Client: The target is a BrnT family toxin from Bifidobacterium, possibly just one domain of it: MSDNPMRPIRVDERVHRRHPDVTEDDVRYAWSHIVRSMRRDGKAEPTQYLAVGVAPDGRLLEMLAIIDAGRGTWHVYHAMTAQRKALRELGLI

The starting nanobody, numbered sequentially along its chain, is: QVQLAETGGGLVQPGGARTLSCAASESIYKLVTVGWYRQAPGKPRELVAEIRSLDRKVYGDSLKGRFTISRDNAANTVNLQMNNLAPEDTALYYCNAQGIEGRYLKRYWGQGTQVTVSS

Modelled complex:
């Protein structure tokens, strides 16, 4: 267990700027409470990940992230109240 | 609204076994989590077992190995097999589920079924 490090998460400041009702703390909480996630198959680099997690108030947040290999972090560059399209993409509805 | 109904409680002797069953008013395969919690008098409610996304099973710290959770999609039930019961397992056992309602993950509780372990 001592050799199972968690990859740190960096929440892009644009998330709150674009979605004032979503704070960095909301995203950090939802990232640790993921309901479902998927790697988006495609030719884009870096590989994009879609996840839906639960915010402290029970709201579902959709999140888009990449792995920032240079920093060794998850970089969450998009988060908002989960929309129907994201929920369907993940098979939740 | 998801309604949950527990059955299978009752009196059992130490060392005995019992299966609890939870019926749901919605299809269980559409629920994000389904599981069991318990609460003894004067103590906080605690996780016993739950089935999470991708059919991952989680058990309370001291309960693994004695309790087994399973899903029966045909019967639309979530079952808890309890073995080697001891007096400290005496509690009100609650079925619990989480499902999506609108843009929120909602948690639903059953009324509970009493399990009492005594000689």
């Amino acid at each position: 267990m001592s050799d199972n490090p968690m990859r740190p998460i960096r929440v892009d400041e644009r998330v709150h700027r674009r979605h004032p009702d979503v704070t960095e703390d909301d995203v950090r909480y939802a990232w640790s409470h993921i309901v479902r996630s998927m790697r988006r198959d495609g030719k884009a680099e870096p590989t994009q990940y879609l996840a839906v997690g639960v915010a402290p108030d029970g709201r579902l947040l959709e999140m888009l992230a990449i792995i920032d290999a240079g920093r060794g972090t998850w970089h969450v560059y998009h988060a908002m109240t989960a929309q129907r399209k994201a929920l369907r993409e993940l098979g939740l509805i | 609204q998801v309604q949950l109904a527990e059955t299978g409680g009752g009196l059992v002797q130490p060392g005995g076994a019992r299966t609890l069953s939870c019926a749901a008013s919605e299809s269980i395969y559409k629920l994000v989590t389904v599981g069991w919690y318990r609460q003894a008098p004067g103590k906080p409610r605690e996780l016993v077992a739950e089935i999470r996304s991708l059919d991952r099973k989680v058990y309370g710290d001291s309960l693994k190995g004695r309790f087994t959770i399973s899903r029966d999609n045909a019967a639309n039930t979530v079952n808890l097999q309890m073995n080697n019961l001891a007096p400290e397992d005496t509690a009100l056992y609650y079925c619990n589920a989480q499902g999506i309602e609108g843009r929120y993950l909602k948690r639903y509780w059953g009324q509970g079924t009493q399990v009492t372990v005594s000689s």

Consultant: All structures and binding effects here are model predictions, and experiments might show something different.

Client: What does L105Q do, in the nanobody's CDR3?

Consultant: It comes out behind in the prediction. The edit swaps a hydrophobic side chain for a polar amide, but neither version has a reliable placement on the target, so contacts cannot explain the difference. The starting sequence remains the working design.

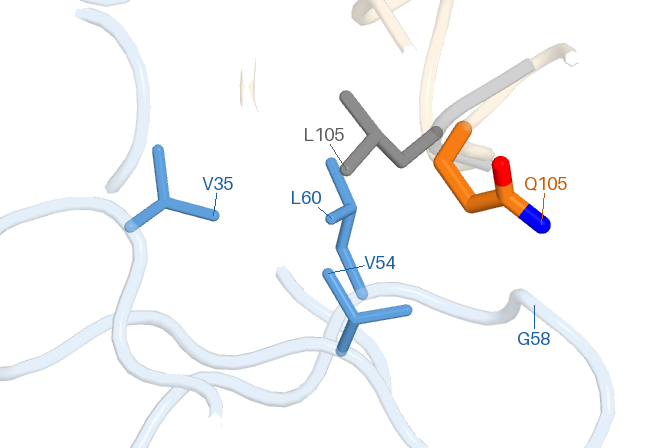
The binder's L105Q edit near target Val35, Val54, Gly58 and Leu60, with the old side chain gray, the new one orange and target residues blue. Only one of the repeated predictions is pictured each time, with dashes for its possible hydrogen bonds; some don't hold up in repeat predictions, and the text doesn't count them.

Client: What about Y104E with L105A?

Consultant: That is expected to be a weaker binder. Two neighbouring CDR3 residues lose much of their hydrophobic surface, and one becomes acidic. The binding mode is still uncertain, so I cannot assign the loss to either edit. Neither is kept.

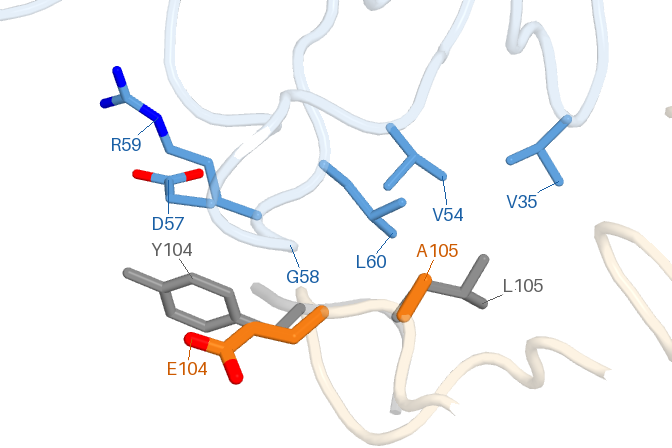
Y104E and L105A with target Val35, Val54, Asp57, Gly58, Arg59 and Leu60.

Client: And Y104D with L105W?

Consultant: This design also falls behind the start in the prediction and is dropped. Here the acid at 104 is paired with a large aromatic at 105, again without a trustworthy arrangement of the two proteins to interpret.

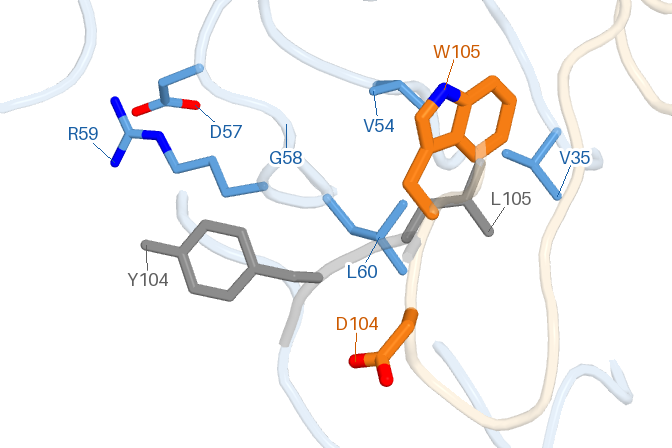
Y104D and L105W with target Val35, Val54, Asp57, Gly58, Arg59 and Leu60.

Client: How do R103S and Y104N fare together?

Consultant: The modelled interface deteriorates. Smaller polar residues replace a positive charge and an aromatic ring in CDR3. The nanobody still has no settled position, leaving the cause open, and the working design stays as it is.

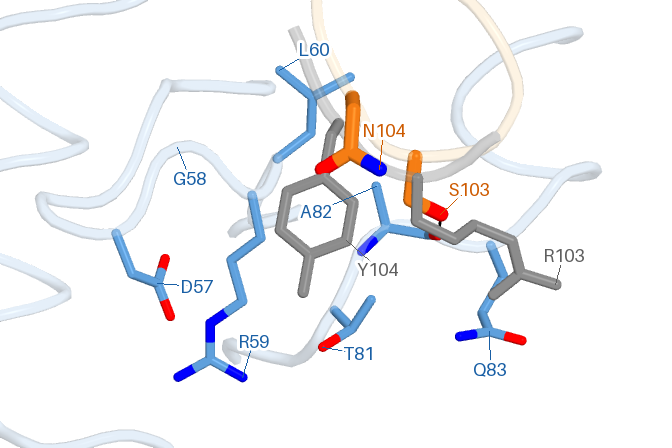
R103S and Y104N with target Gly58, Arg59, Leu60, Thr81 and Ala82.

Client: What happens with L54D, in CDR2?

Consultant: It comes out ahead in the prediction and becomes the working design. The nanobody now takes up a defined position, with CDR3 against the target's Val54, Gly58 and Arg59. The binder's new Asp54 makes no consistent contact itself, so contacts do not explain the gain. One possibility is that a negative charge suits the surroundings of the target's Arg36, which binder Ser53 hydrogen bonds to.

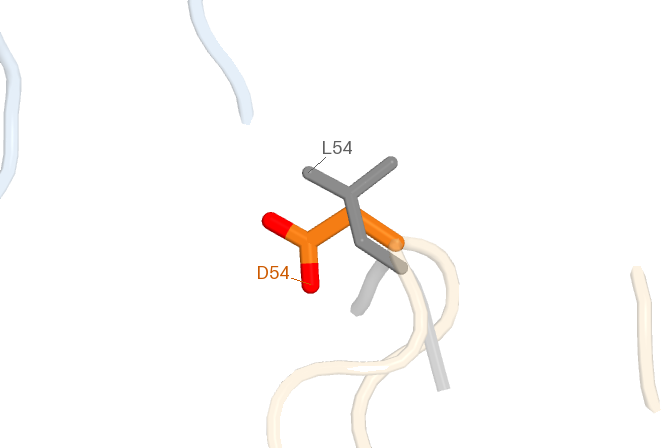
L54D, with no target residue near enough to be drawn.

Client: With that in place, what does L105F do?

Consultant: The modelled interface deteriorates, so the leucine stays. Binder Leu105 rests against target Val54 and makes a backbone-to-backbone hydrogen bond with target Gly58. Phenylalanine keeps both and also reaches target Val35 and Leu60. Elsewhere, binder Val32 moves from target Val35 to Leu92, and binder Arg52 approaches the similarly positive target Arg36. Those shifts might offset the extra packing; more contact is not automatically better.

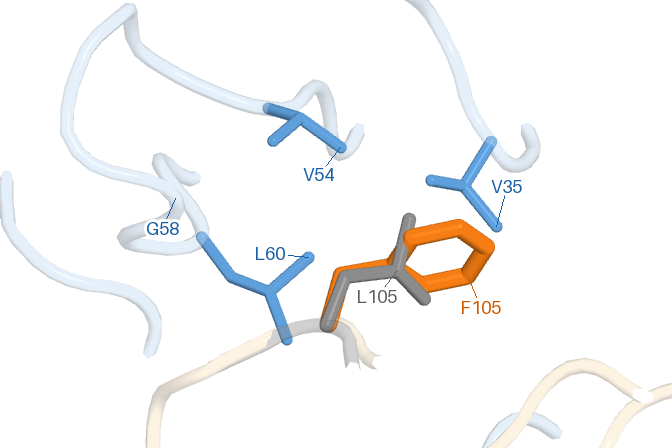
L105F with target Val35, Val54, Gly58 and Leu60.

Client: What about V32Y in CDR1, together with Y104E?

Consultant: It comes out far behind in the prediction, and neither edit is kept. In the working design, binder Val32 lies against target Val35, and binder Tyr104 against target Gly58 and Arg59. After the edits there is no dependable binding mode at all. Tyrosine may be too bulky at 32, or glutamate may be a poor substitute for the ring at 104, even near an arginine. The pair does not separate these possibilities.

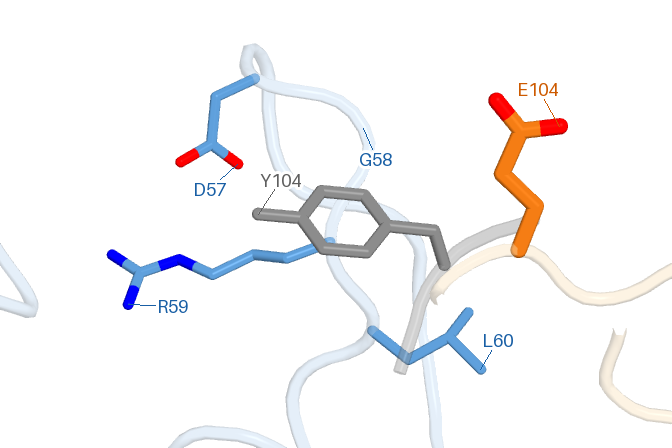
Y104E with target Asp57, Gly58, Arg59 and Leu60.

Client: And S53N in CDR2 with R103A in CDR3?

Consultant: This is expected to be a stronger binder, and both edits join the working design. Binder Asn53 keeps serine's hydrogen bond to target Arg36 and adds one to the backbone of target Gly91. Binder Ala103 gives up arginine's contact with target Thr81 and its hydrogen bond to the Ala82 backbone, but it also removes a positive charge from beside target Arg84. Its backbone hydrogen bond with target Leu60 survives. The added bond and the relieved repulsion could both help.

Other contacts shift too. Binder Ile100 gains target Leu87, binder Val32 trades target Val35 for Leu92, binder Arg52 nears target Arg36, and binder Leu105 loses target Val54 and Gly58.

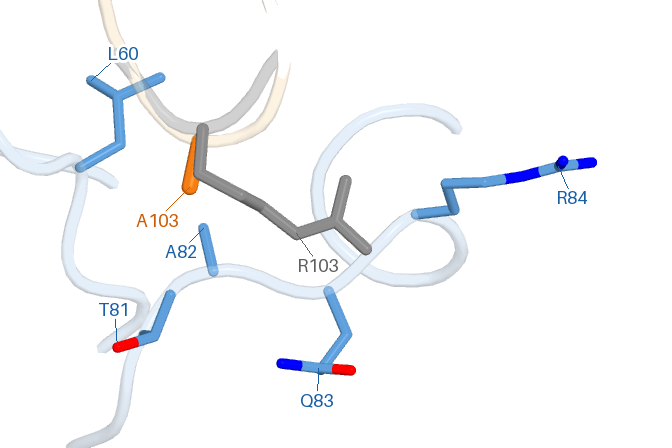
R103A with target Leu60, Thr81, Ala82, Gln83 and Arg84.

Client: What do R52Q and N53Y do in CDR2?

Consultant: The modelled interface deteriorates sharply, and both are discarded. Binder Gln52 removes the positive charge near target Arg36 and makes no lasting contact. Binder Tyr53 leans against target Val35 and Arg36, but lacks asparagine's hydrogen bonds to Arg36 and Gly91. Binder Ile100 also loses target Ile93, and binder Val32 returns from target Leu92 to Val35. The lost hydrogen bonds are a plausible cause, though neither edit is isolated.

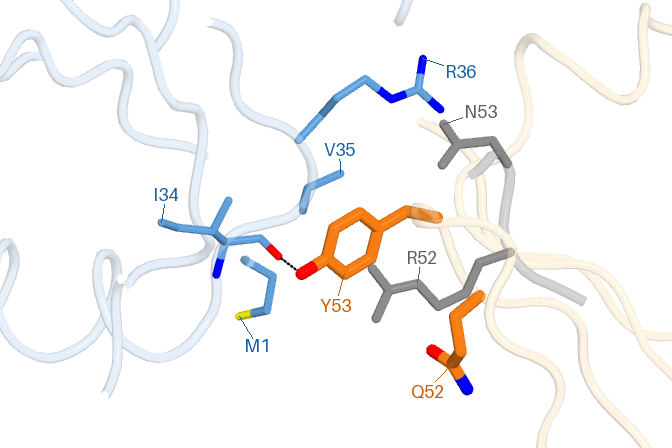
R52Q and N53Y with target Ile34, Val35 and Arg36, the old binder laid onto the new pose.

Client: How about D54I with Y104F?

Consultant: That is expected to be a much weaker binder, so the working design is unchanged. Binder Phe104 covers target Gly58 and Arg59 just as tyrosine does. Binder Ile54 presses against target Arg36, which aspartate only grazes, but offers it no opposite charge. Binder Asn53 loses its hydrogen bond to that arginine, and binder Val32 slips from target Leu92 to Val35. I suspect position 54, since the contacts at 104 hold.

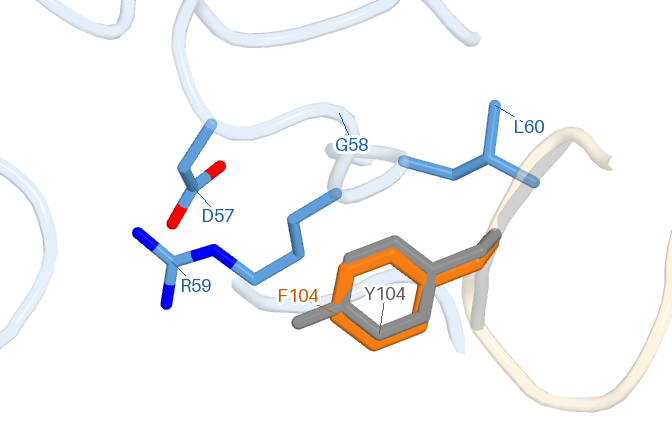
Y104F with target Asp57, Gly58, Arg59 and Leu60.

Client: And D54R with A103M?

Consultant: The prediction puts this design far behind, and it is set aside. Binder Arg54 reverses the charge near target Arg36 and only brushes target Ser37. Binder Met103 keeps the backbone bond with target Leu60 and adds contact with Thr81. Binder Asn53 switches its backbone partner from target Gly91 to Val35, while binder Val32 again leaves target Leu92. The charge reversal may be unsettling CDR2, but the methionine could contribute as well.

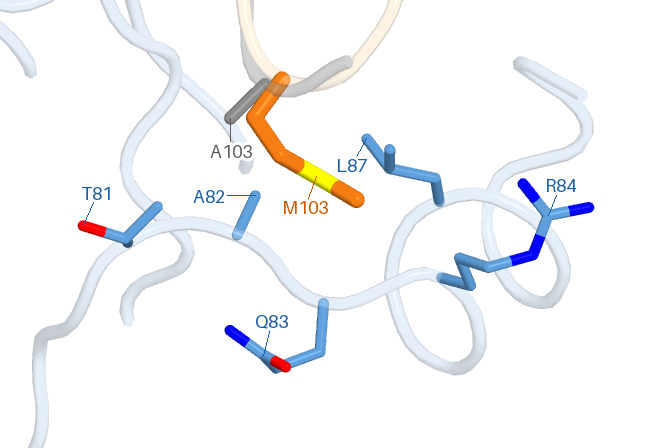
A103M with target Thr81, Ala82, Gln83, Arg84 and Leu87.

Client: What about G99K and I100V, in CDR3?

Consultant: The modelled interface improves, and both are carried forward. Binder Val100 sits in the same hydrophobic patch as isoleucine, formed by target Leu60, Leu87, Leu92 and Ile93. Neither glycine nor lysine at 99 holds a contact with the target, and the one addition is binder Leu105 meeting target Val35. The smaller valine might fit more easily, or replacing glycine might stiffen the loop, but the contacts do not settle it.

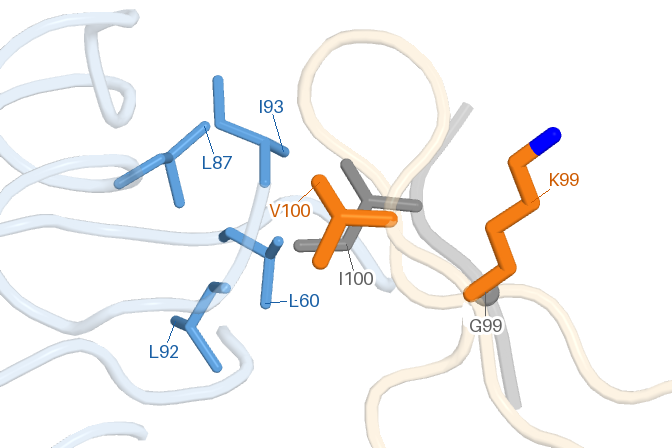
G99K and I100V with target Leu60, Leu87, Leu92 and Ile93.

Client: What does Y29S do in CDR1?

Consultant: It comes out about level in the prediction, so tyrosine stays. Neither side chain engages the target consistently, which probably explains why the ring is dispensable. Binder Leu105 picks up target Leu60, with no clear benefit.

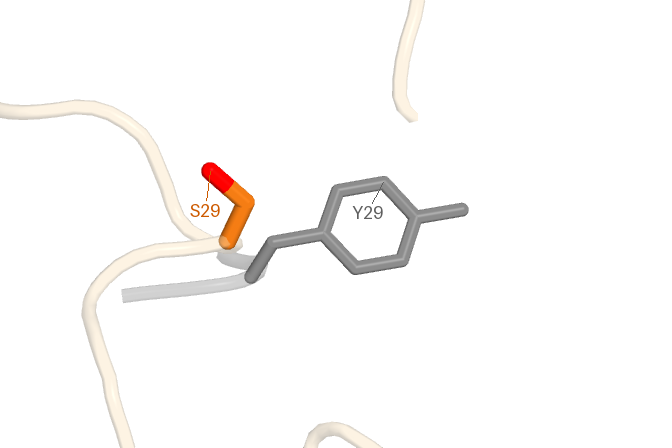
Y29S, with no target residue within drawing distance.

Client: And Q98K, near the beginning of CDR3?

Consultant: Expected binding is essentially unchanged, and the edit is not adopted. Neither glutamine nor lysine has a regular partner on the target. Binder Leu105 loses target Val35 at little apparent cost, suggesting that this contact is a minor one.

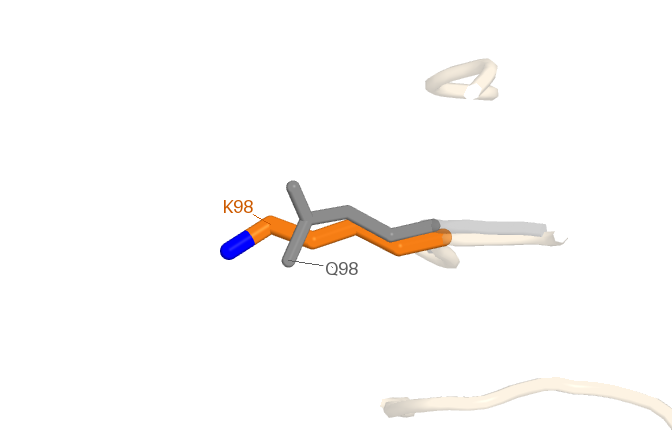
Q98K, with no target residue close enough to show.

Client: What happens with R52S in CDR2?

Consultant: It comes out ahead in the prediction and enters the working design. Binder Arg52 lies against target Arg36, bringing two positive charges together. Serine makes only glancing contact there, and binder Asp54 now settles against Arg36 and forms a salt bridge. Removing the long, positive side chain seems both to relieve repulsion and to give the aspartate access. Glutamine also removed that charge, but it came with N53Y, which may have masked any benefit.

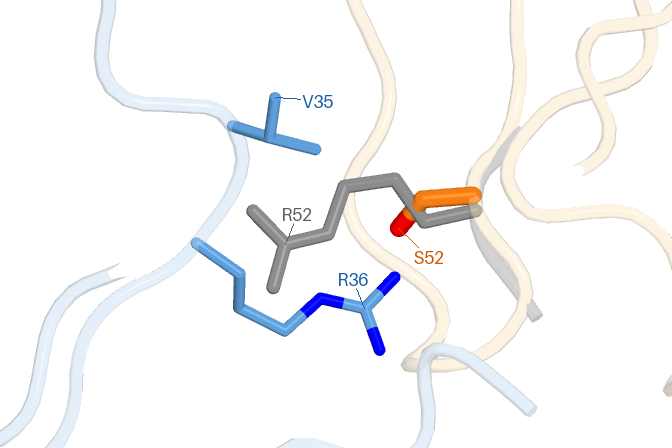
R52S with target Val35 and Arg36.

Client: What about Y104F on its own?

Consultant: The modelled interface holds about steady, and tyrosine is retained. Both rings lie over target Gly58 and Arg59, so the hydroxyl appears to add little. This also supports D54I as the likelier problem in the earlier pairing, although the surrounding sequence has changed since.

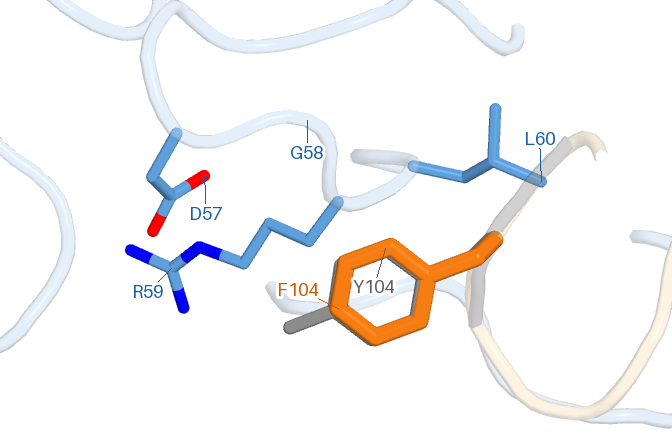
Y104F with target Asp57, Gly58, Arg59 and Leu60.

Client: And D54S with L105I?

Consultant: This is expected to be a far weaker binder, and neither edit is kept. Binder Ser54 loses both the packing and the salt bridge with target Arg36. Binder Ile105 contacts target Leu60 in place of leucine's partner, Val35. The missing salt bridge is the more obvious suspect, though the isoleucine may share responsibility.

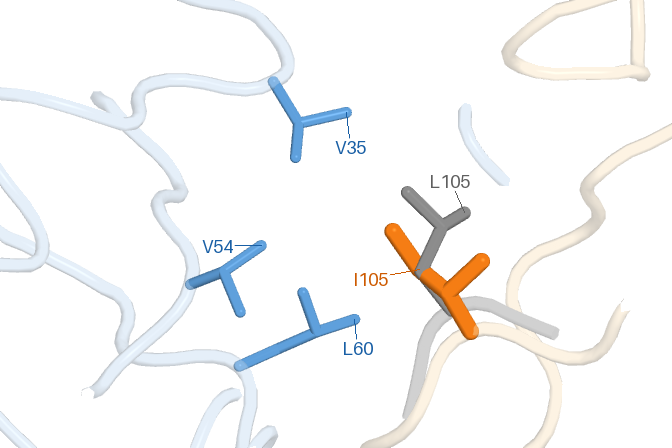
L105I with target Val35, Val54 and Leu60.

Client: Which design is best overall?

Consultant: The one carrying R52S, S53N, L54D, G99K, I100V and R103A. It comes out far ahead of the start in the prediction, with a confidently modelled interface. Its sequence is: QVQLAETGGGLVQPGGARTLSCAASESIYKLVTVGWYRQAPGKPRELVAEISNDDRKVYGDSLKGRFTISRDNAANTVNLQMNNLAPEDTALYYCNAQKVEGAYLKRYWGQGTQVTVSS

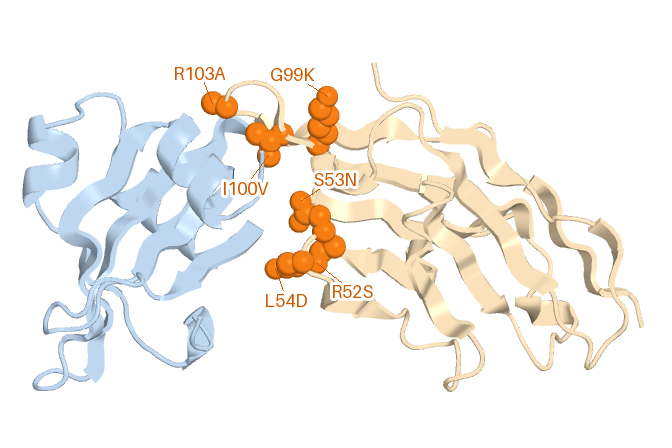
The whole final complex, with the target pale blue, the binder pale orange and side chains that differ from the start as orange spheres.

Client: So what does this target want from a binder?

Consultant: Around the target's Arg36, the predictions favor a small, uncharged binder residue at 52, asparagine at 53 to hydrogen bond with Arg36 and the Gly91 backbone, and aspartate at 54 for the salt bridge. Binder Arg56 still sits near that arginine, and its replacement is untested.

For the target's hydrophobic patch of Leu60, Leu87, Leu92 and Ile93, they favor a compact aliphatic residue at binder position 100, with binder Val32 also meeting Leu92. Alanine suffices at 103, where the backbone bonds to target Leu60. Position 104 suits an aromatic ring over target Gly58 and Arg59, either tyrosine or phenylalanine, and leucine at 105 fares better than glutamine or phenylalanine. Positions 29 and 98 tolerate the replacements tried.

The predictions argue against arginine at 52 and against giving up the acid at 54. With less certainty, because those edits come in pairs, they also discourage a bulky ring at 32 or 53, a positive charge at 103 beside target Arg84, and a small polar or acidic residue in place of the ring at 104.